An aspartate perches on a short loop between two arginine-bearing strands of our target, a DHHA1 domain-containing protein from a Flavobacteriales bacterium. Facing it is an antibody Fv.

Target sequence: MNYGLSVKGVRLAAFFMERPDRVKISMRSKGLLPVDRFLSAHFDGGGHANAAGGQSTAPLPEVVARFMELLPSFIAAHPE

Starting design: VH: EVQLVESGGGLVQPGKSLKLSCEASGFTFDSYAMHWVRQAPGRGLESVAYIGDDFGIIKYADAVKGRFTVSRDNAKNLLFLQMNILKSEDTAMYYCARGTRYGYYWGQGTMVTVSS VL: DIQMTQSPSSLPASLGDRVTINCQASQDIYKQLNWYQQKPGKAPKLLIYYANNLADGVPSRFSGSGSGRDSSFTISSLESEDIGSYYCQQTFLSIATFGPGTKLEIK

This is the structural model for those sequences.
Amino acid sequence: MNYGLSVKGVRLAAFFMERPDRVKISMRSKGLLPVDRFLSAHFDGGGHANAAGGQSTAPLPEVVARFMELLPSFIAAHPE
Amino acid sequence: EVQLVESGGGLVQPGKSLKLSCEASGFTFDSYAMHWVRQAPGRGLESVAYIGDDFGIIKYADAVKGRFTVSRDNAKNLLFLQMNILKSEDTAMYYCARGTRYGYYWGQGTMVTVSS
Amino acid sequence: DIQMTQSPSSLPASLGDRVTINCQASQDIYKQLNWYQQKPGKAPKLLIYYANNLADGVPSRFSGSGSGRDSSFTISSLESEDIGSYYCQQTFLSIATFGPGTKLEIK
Repeated sequence: MNYGLSVKGVRLAAFFMERPDRVKISMRSKGLLPVDRFLSAHFDGGGHANAAGGQSTAPLPEVVARFMELLPSFIAAHPE
Repeated sequence: EVQLVESGGGLVQPGKSLKLSCEASGFTFDSYAMHWVRQAPGRGLESVAYIGDDFGIIKYADAVKGRFTVSRDNAKNLLFLQMNILKSEDTAMYYCARGTRYGYYWGQGTMVTVSS
Repeated sequence: DIQMTQSPSSLPASLGDRVTINCQASQDIYKQLNWYQQKPGKAPKLLIYYANNLADGVPSRFSGSGSGRDSSFTISSLESEDIGSYYCQQTFLSIATFGPGTKLEIK
């Protein structure tokens, strides 16, 4: 099962992909929004500042819920 | 049904190398991350290495970084662990394991003994 | 890396007892924790995944709970076949660390 997210005005996109053993997360951003730091801090991830991946062994709904809980603080900490 | 069969263990002197193999069957190997886990005699379980299904994510325990290399051949359903510069502390049963969400599915292990 | 602790290290108990094993991670692991049983000379067997879900074919006397850094594992009524070692495992990071183990013995 897959789930996509796009945040208007911040130029952020996230895509969640179910694997048999985990949820994989892909993030893209524009500008000074280092999505690699977000994923490395919270979702066992890494990559580049504007294109990063992560993962979690939690169920997809819980991954998305936690992602949405954490995202506002991250965006606020990186205002552009 | 699901099977993981490790091989390549044995007795080796400190400083030498050994390559472990794991043959997987009964599942879609290239859809799963794979793991190496070891257990020293009479000791607990210790994760060693992780390799994702997508070639890009490879991780190691601190104790083996720079000495061990994990790899996989998805076409042949094989997982490998190249172990270089072996130390007596590396003596353990080495298990091949699949996945983490619904727990690991474990092979039976292959014994590596590092002794002079 | 995430450090895992587990208590007790050794647990003598009588048949029919309620047994509880505790596990703590060095950071929040968001319920990403499994429990395994290991018999001597055998590979570990999954009992509980994602803190509180019973694995297929595992008797209902086994259960788990946990949130944040803390997790527990319970056998509601100990049976002779439950002798063995028990390990928690965090799965929050891809190098999944295990607790040091609890040796469960019938006294």

Antibody residues are marked HC (heavy chain) or LC (light chain), and unmarked residues are the target's. Numbering is sequential along each chain. Every structure and change in binding here is predicted, not measured. Each candidate alters the running best, initially the starting design, and only an improvement is carried forward.

## Candidate 1: LC Y30N

LC Tyr30, in CDR-L1, rests against Arg66 on a target helix. Is the Y30N variant a poorer binder than the running best?

Result: No, it is predicted to be equivalent. Asparagine makes no lasting contact, suggesting that the ring is dispensable.

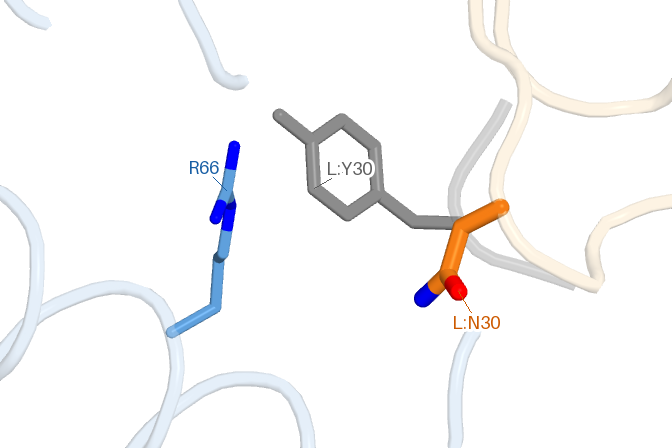
LC Y30N near Arg66, with the old side chain gray, the new one orange and the target blue. Each close-up shows one of several predicted models, with close polar atoms joined by dashes; the discussion ignores those that don't recur across predictions.

## Candidate 2: LC Q32R

LC Gln32 hydrogen-bonds to Ser56 and Thr57 and touches Ala58. What is the net effect of Q32R?

Result: A net loss in predicted binding. Arginine forms a salt bridge with Glu62, but the hydrogen bonds vanish and LC Tyr50 loses its packing. The new charge pair apparently cannot compensate.

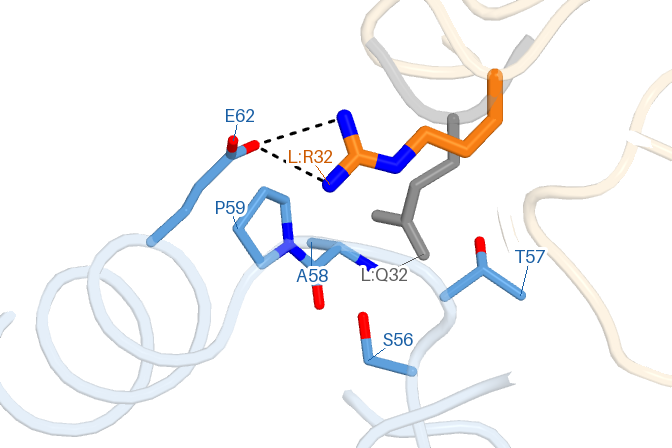
LC Q32R with Ser56, Thr57, Ala58 and Glu62.

## Candidate 3: HC G52I

HC Gly52, in CDR-H2, grazes Arg22. Suppose G52I were present. Would the antibody become a poorer binder?

Result: Yes, a poorer one, as modelled. Isoleucine adds little contact, while neighboring HC Asp53 loses its salt bridges to Arg19 and Arg22. The bulk may displace the loop.

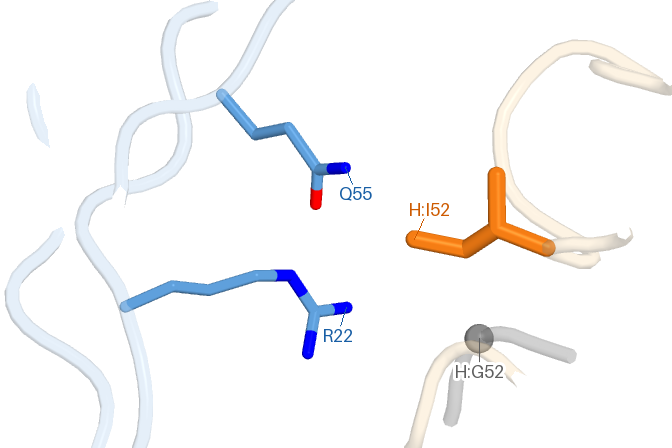
HC G52I with Arg22 and Gln55.

## Candidate 4: HC D53G, HC R101T, LC S94T

HC Asp53 pairs with Arg19, Arg22 and Lys24. HC Arg101, in CDR-H3, pairs with Glu18 and contacts Asp21, Arg22 and Thr57. LC Ser94 hydrogen-bonds to Asp44. Is the variant with all three swaps a poorer binder?

Result: Yes, far poorer by prediction. LC Thr94 keeps the Asp44 bonds, but both HC positions lose their salt bridges. That is the likely cost, though neither swap is isolated.

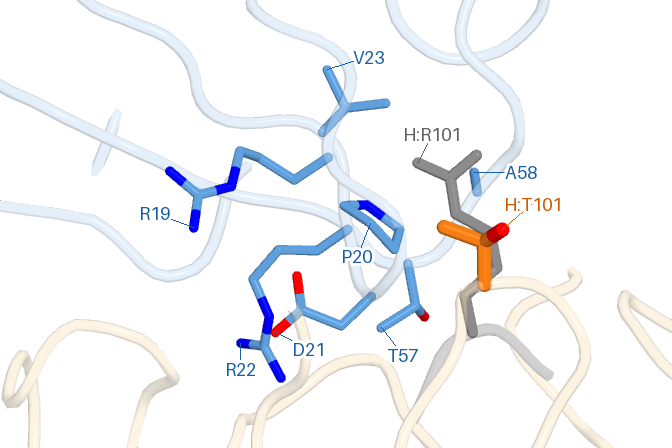
HC R101T with Arg19 through Val23, Thr57 and Ala58.

## Candidate 5: LC Y30S

What is the net effect when Y30S takes the LC Tyr30 ring away from Arg66?

Result: No net effect is predicted. Serine only brushes Glu62, again suggesting that this position needs no ring.

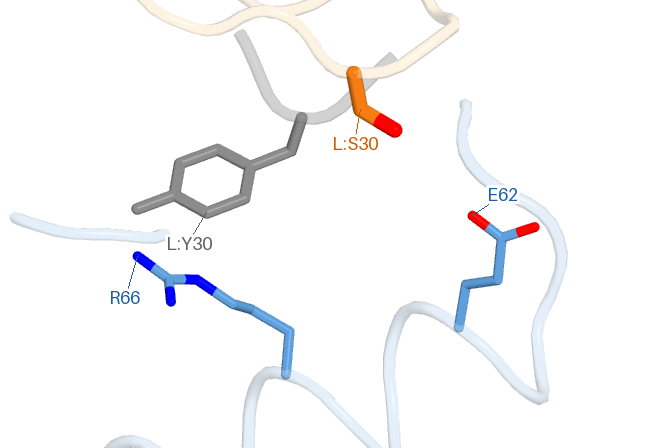
LC Y30S with Glu62 and Arg66.

## Candidate 6: HC Y50M

HC Tyr50, in CDR-H2, hydrogen-bonds to Gln55. With Y50M present, would the antibody bind more poorly?

Result: No, it is expected to bind about as well. Methionine merely skims Gln55. The lost bond may be minor, or offset by new CDR-H3 contacts with Thr57.

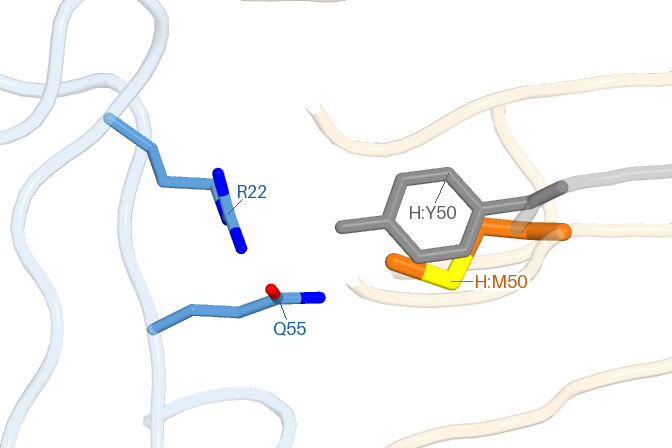
HC Y50M with Arg22 and Gln55.

## Candidate 7: LC L93N

LC Leu93, in CDR-L3, lies against Asp44. Is the L93N variant a poorer binder?

Result: No, the prediction is an equivalent binder. Asparagine hardly reaches Asp44, so leucine's greasy contact with this charged residue probably contributes little.

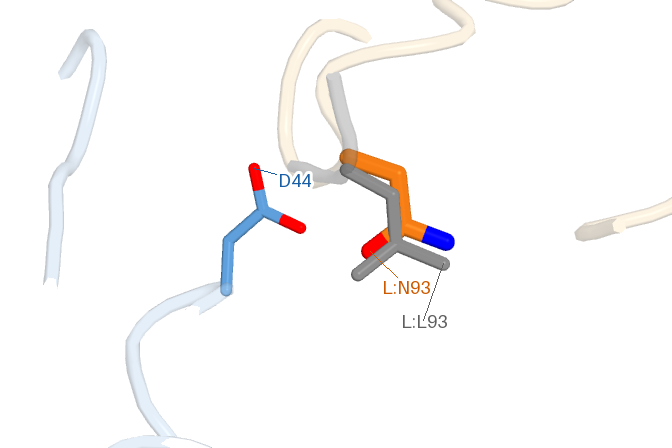
LC L93N beside Asp44.

## Candidate 8: HC A33Y

HC Ala33, in CDR-H1, hydrogen-bonds through its backbone to Asp21. What does A33Y do to binding overall?

Result: No net change is computed. Tyrosine reaches Asp44 and Gln55 in a shifted pose, while the Asp21 bond and packing against Pro20 disappear. Gains and losses seem to cancel.

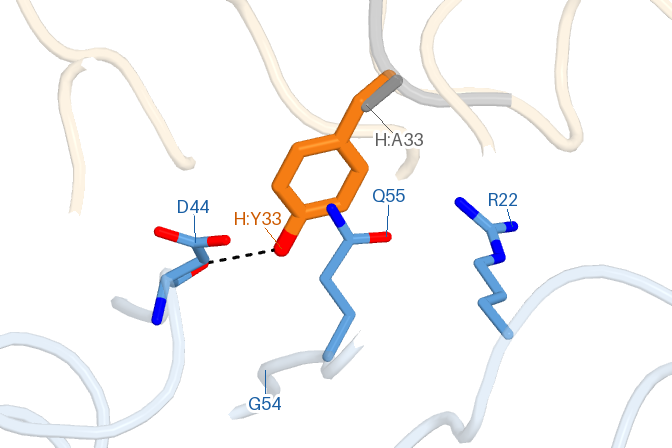
HC A33Y with Arg22, Asp44 and Gln55, the old binder overlaid on the new pose.

## Candidate 9: HC Y32D, HC A33R, HC R101P

HC Tyr32 covers Pro20 and Asp21, while HC Ala33 and HC Arg101 both bond to Asp21. Suppose all three were swapped. Would binding suffer?

Result: Yes, predicted binding falls sharply. HC Asp32 makes no stable contact, and HC Pro101 loses the Glu18 salt bridge and the backbone bond. HC Arg33 pairs with Asp21 but sits near positive Arg22. Any of these could contribute.

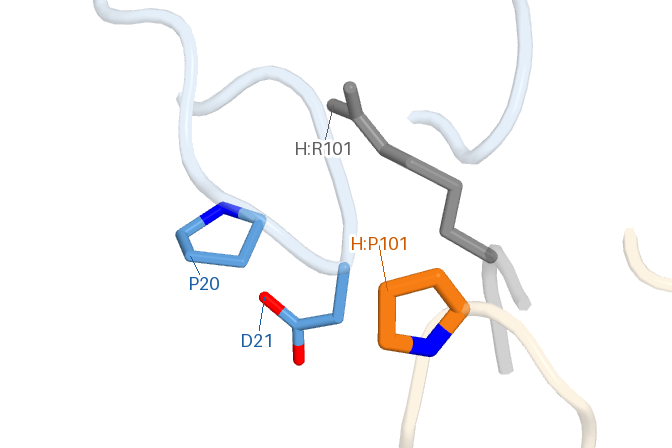
HC R101P with Pro20 and Asp21, the old binder overlaid on the new pose.

## Candidate 10: HC A33F, HC R101H, LC F92Y

HC Ala33 and HC Arg101 hold the Asp21 loop, and LC Phe92 leans on Arg66. Is this triple variant a poorer binder?

Result: Yes, it is predicted to be much poorer. The complex cannot be modelled reliably, so contacts offer no explanation.

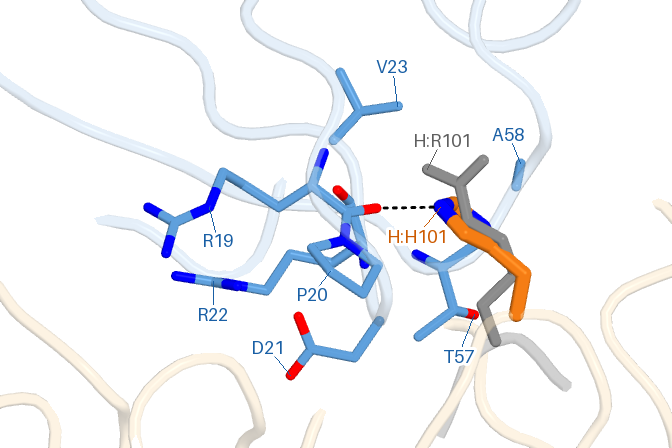
HC R101H with Arg19 through Val23, Thr57 and Ala58.

## Candidate 11: HC D53W

HC Asp53 bridges to the positive cluster of Arg19, Arg22 and Lys24. What is the net effect of D53W alone?

Result: A net loss in computed binding. Tryptophan lies against Arg19 but forms no salt bridges, suggesting that this cluster prefers negative charge to bulk.

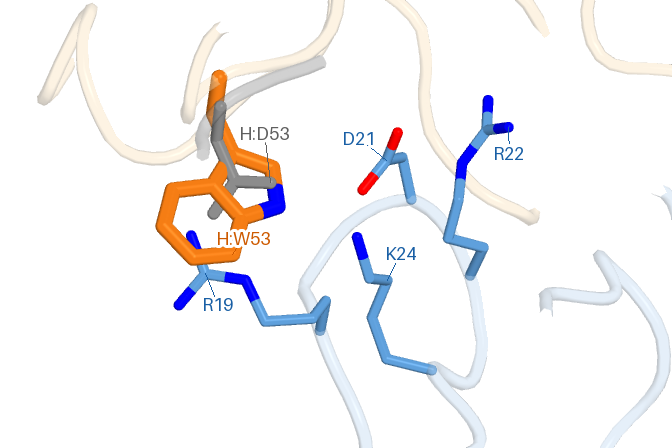
HC D53W with Arg19, Asp21, Arg22 and Lys24.

## Candidate 12: LC L93R

LC Leu93 contacts only Asp44. Suppose L93R were present. Would the antibody become a poorer binder?

Result: No, a better one by prediction, and it becomes the running best. Arginine still touches Asp44 and adds hydrogen bonds to the backbone of Ser40 and Ala41. Its length probably lets it reach a helix that the shorter asparagine cannot.

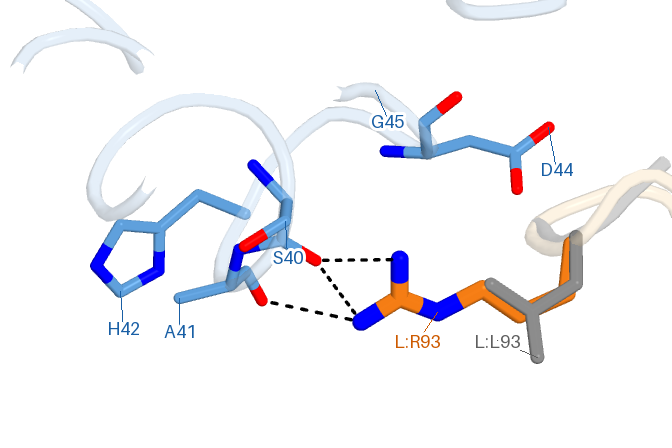
LC L93R with Ser40, Ala41 and Asp44.

## Candidate 13: LC F92D, LC S94T, LC I95P

LC Phe92 now only grazes His42, Asp44 and Arg66. LC Ser94 bonds to Asp44, and LC Ile95 has no regular target partner. Is this CDR-L3 variant a poorer binder?

Result: No, it is a better predicted binder, and all three swaps join the running best. LC Asp92 forms a salt bridge with Arg66, and LC Thr94 adds a bond to Gln55. LC Pro95 stays off the target but may stiffen the loop. This comparison cannot divide the credit.

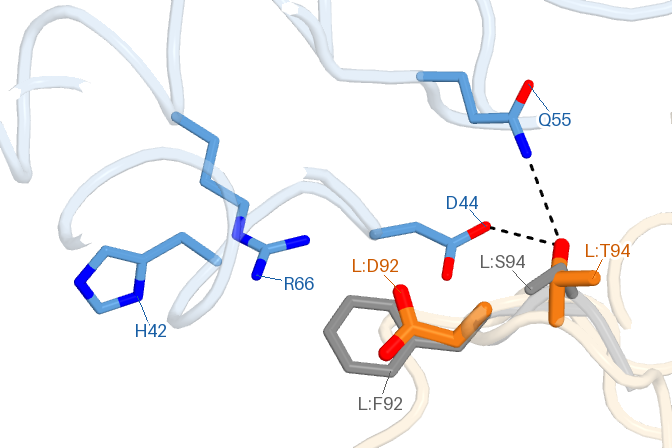
LC S94T and LC F92D with His42, Asp44, Gln55 and Arg66.

## Candidate 14: LC T94I

LC Thr94 hydrogen-bonds to Asp44 and Gln55. What is the net effect of T94I?

Result: A net loss in modelled binding. Isoleucine touches both residues and keeps the backbone bond to Asp44, but loses the side-chain bonds. The missing hydroxyl is the likely cause.

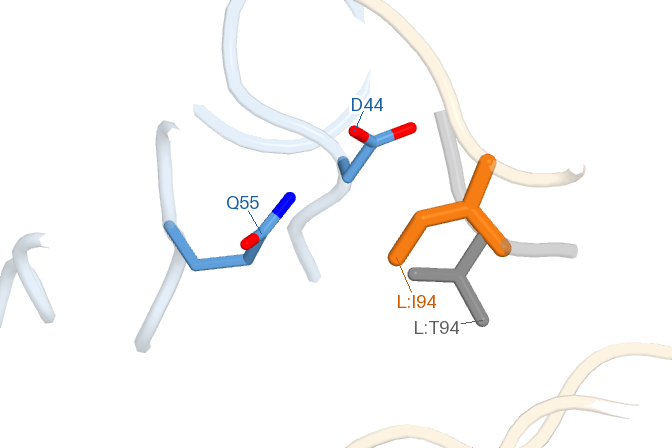
LC T94I with Asp44 and Gln55.

## Candidate 15: HC Y32S, HC G52A, LC Y30L

HC Tyr32 covers Pro20 and Asp21, HC Gly52 skims Arg22, and LC Tyr30 meets Arg66. With all three swapped, would the antibody bind more poorly?

Result: Yes, poorer binding is predicted. LC Leu30 still meets Arg66, but HC Ser32 scarcely reaches Pro20, and HC Asp53, beside the new alanine, loses Lys24. Either HC swap could be loosening the hold around the Asp21 loop.

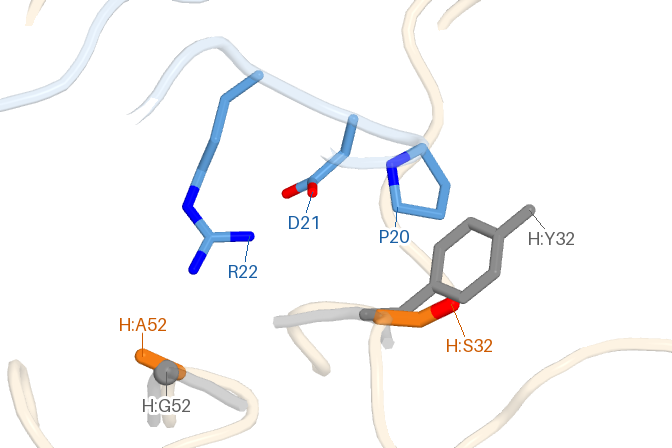
HC Y32S and HC G52A with Pro20, Asp21 and Arg22.

## Candidate 16: LC T94S

LC Thr94 offers its hydroxyl to Asp44 and Gln55. Is the T94S variant, which restores the original serine, a poorer binder?

Result: No, it is computed to be equivalent, so threonine stays. Serine makes the same bonds, which suggests that candidate 13 owes its gain to LC F92D, LC I95P or both.

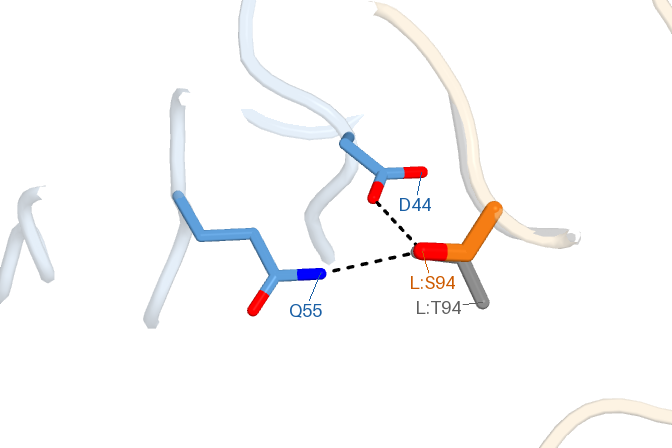
LC T94S with Asp44 and Gln55.

## Candidate 17: HC A33S, LC T91P, LC D92T

HC Ala33 bonds to Asp21, LC Thr91 bonds to Thr57 through backbone and side chain, and LC Asp92 pairs with Arg66. What is the net effect of these swaps?

Result: A large net loss in predicted binding. HC Ser33 adds a bond to Asp21, but LC Pro91 loses the Thr57 bonds and LC Thr92 loses the salt bridge. The LC swaps are plausible causes, though neither is tested alone.

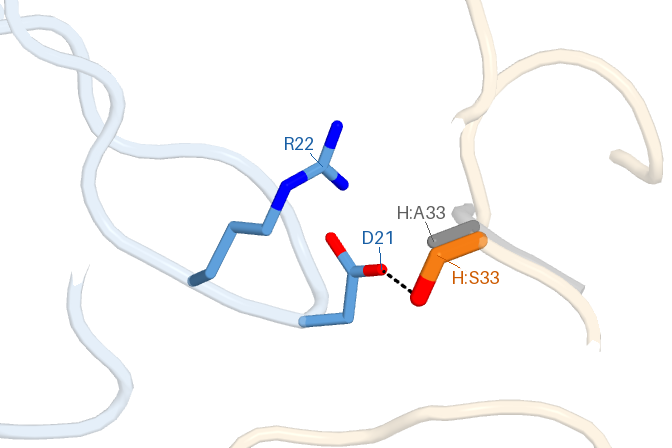
HC A33S with Asp21 and Arg22.

## Candidate 18: HC T100M

HC Thr100, in CDR-H3, hydrogen-bonds to the backbone of Asp21. Suppose T100M were present. Would binding weaken?

Result: No, it is predicted to stay about the same. Methionine bonds to Asp21 through its own backbone and touches Thr57, apparently an even trade.

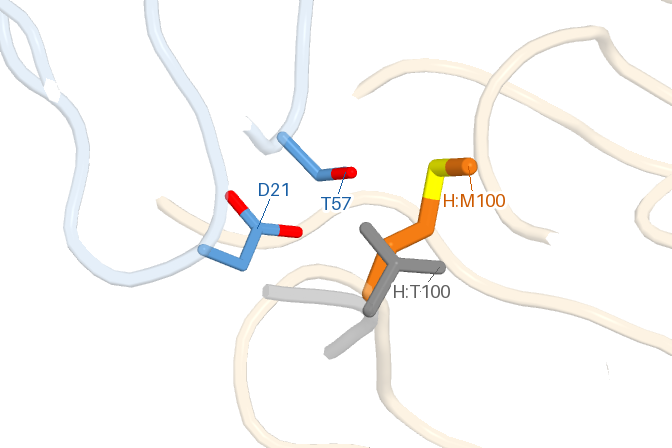
HC T100M with Asp21 and Thr57.

## What this target wants

The overall best is candidate 13, carrying LC F92D, L93R, S94T and I95P. It is predicted to bind far better than the starting design, with a confidently modelled interface.

Final design: VH: EVQLVESGGGLVQPGKSLKLSCEASGFTFDSYAMHWVRQAPGRGLESVAYIGDDFGIIKYADAVKGRFTVSRDNAKNLLFLQMNILKSEDTAMYYCARGTRYGYYWGQGTMVTVSS VL: DIQMTQSPSSLPASLGDRVTINCQASQDIYKQLNWYQQKPGKAPKLLIYYANNLADGVPSRFSGSGSGRDSSFTISSLESEDIGSYYCQQTDRTPATFGPGTKLEIK

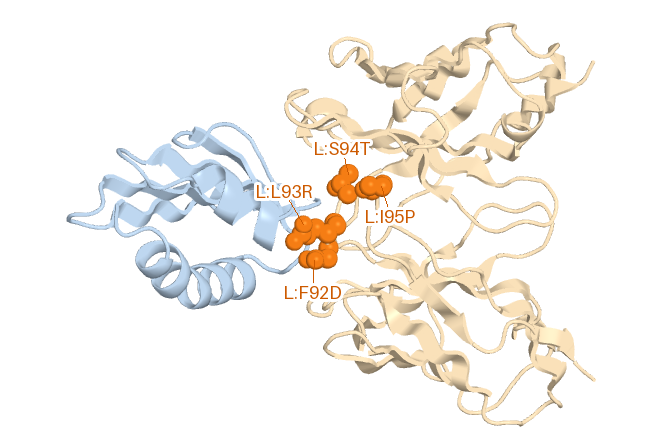
The final complex, with the target pale blue, the binder pale orange and the changed side chains as orange spheres.

Around the Asp21 loop, the predictions favor matched charges, with HC Asp53 facing Arg19, Arg22 and Lys24, and HC Arg101 reaching Glu18. Every candidate replacing HC Arg101 fares far worse, though always alongside other swaps. Glycine suits HC position 52, and the ring of HC Tyr32 probably helps.

Across the rest of the site, they favor polar contacts: LC Gln32 and probably LC Thr91 bonding to Thr57, long LC Arg93 reaching the backbone of Ser40 and Ala41, and a small hydroxyl side chain at LC position 94 for Asp44 and Gln55. LC Asp92 opposite Arg66, together with LC Pro95, also appears useful.

LC position 30 and HC positions 33, 50 and 100 tolerate the single swaps tried. The predictions argue against bulk at HC positions 52 and 53, a greasy side chain at LC position 94, and giving up the hydrogen bonds of LC Gln32 for a salt bridge.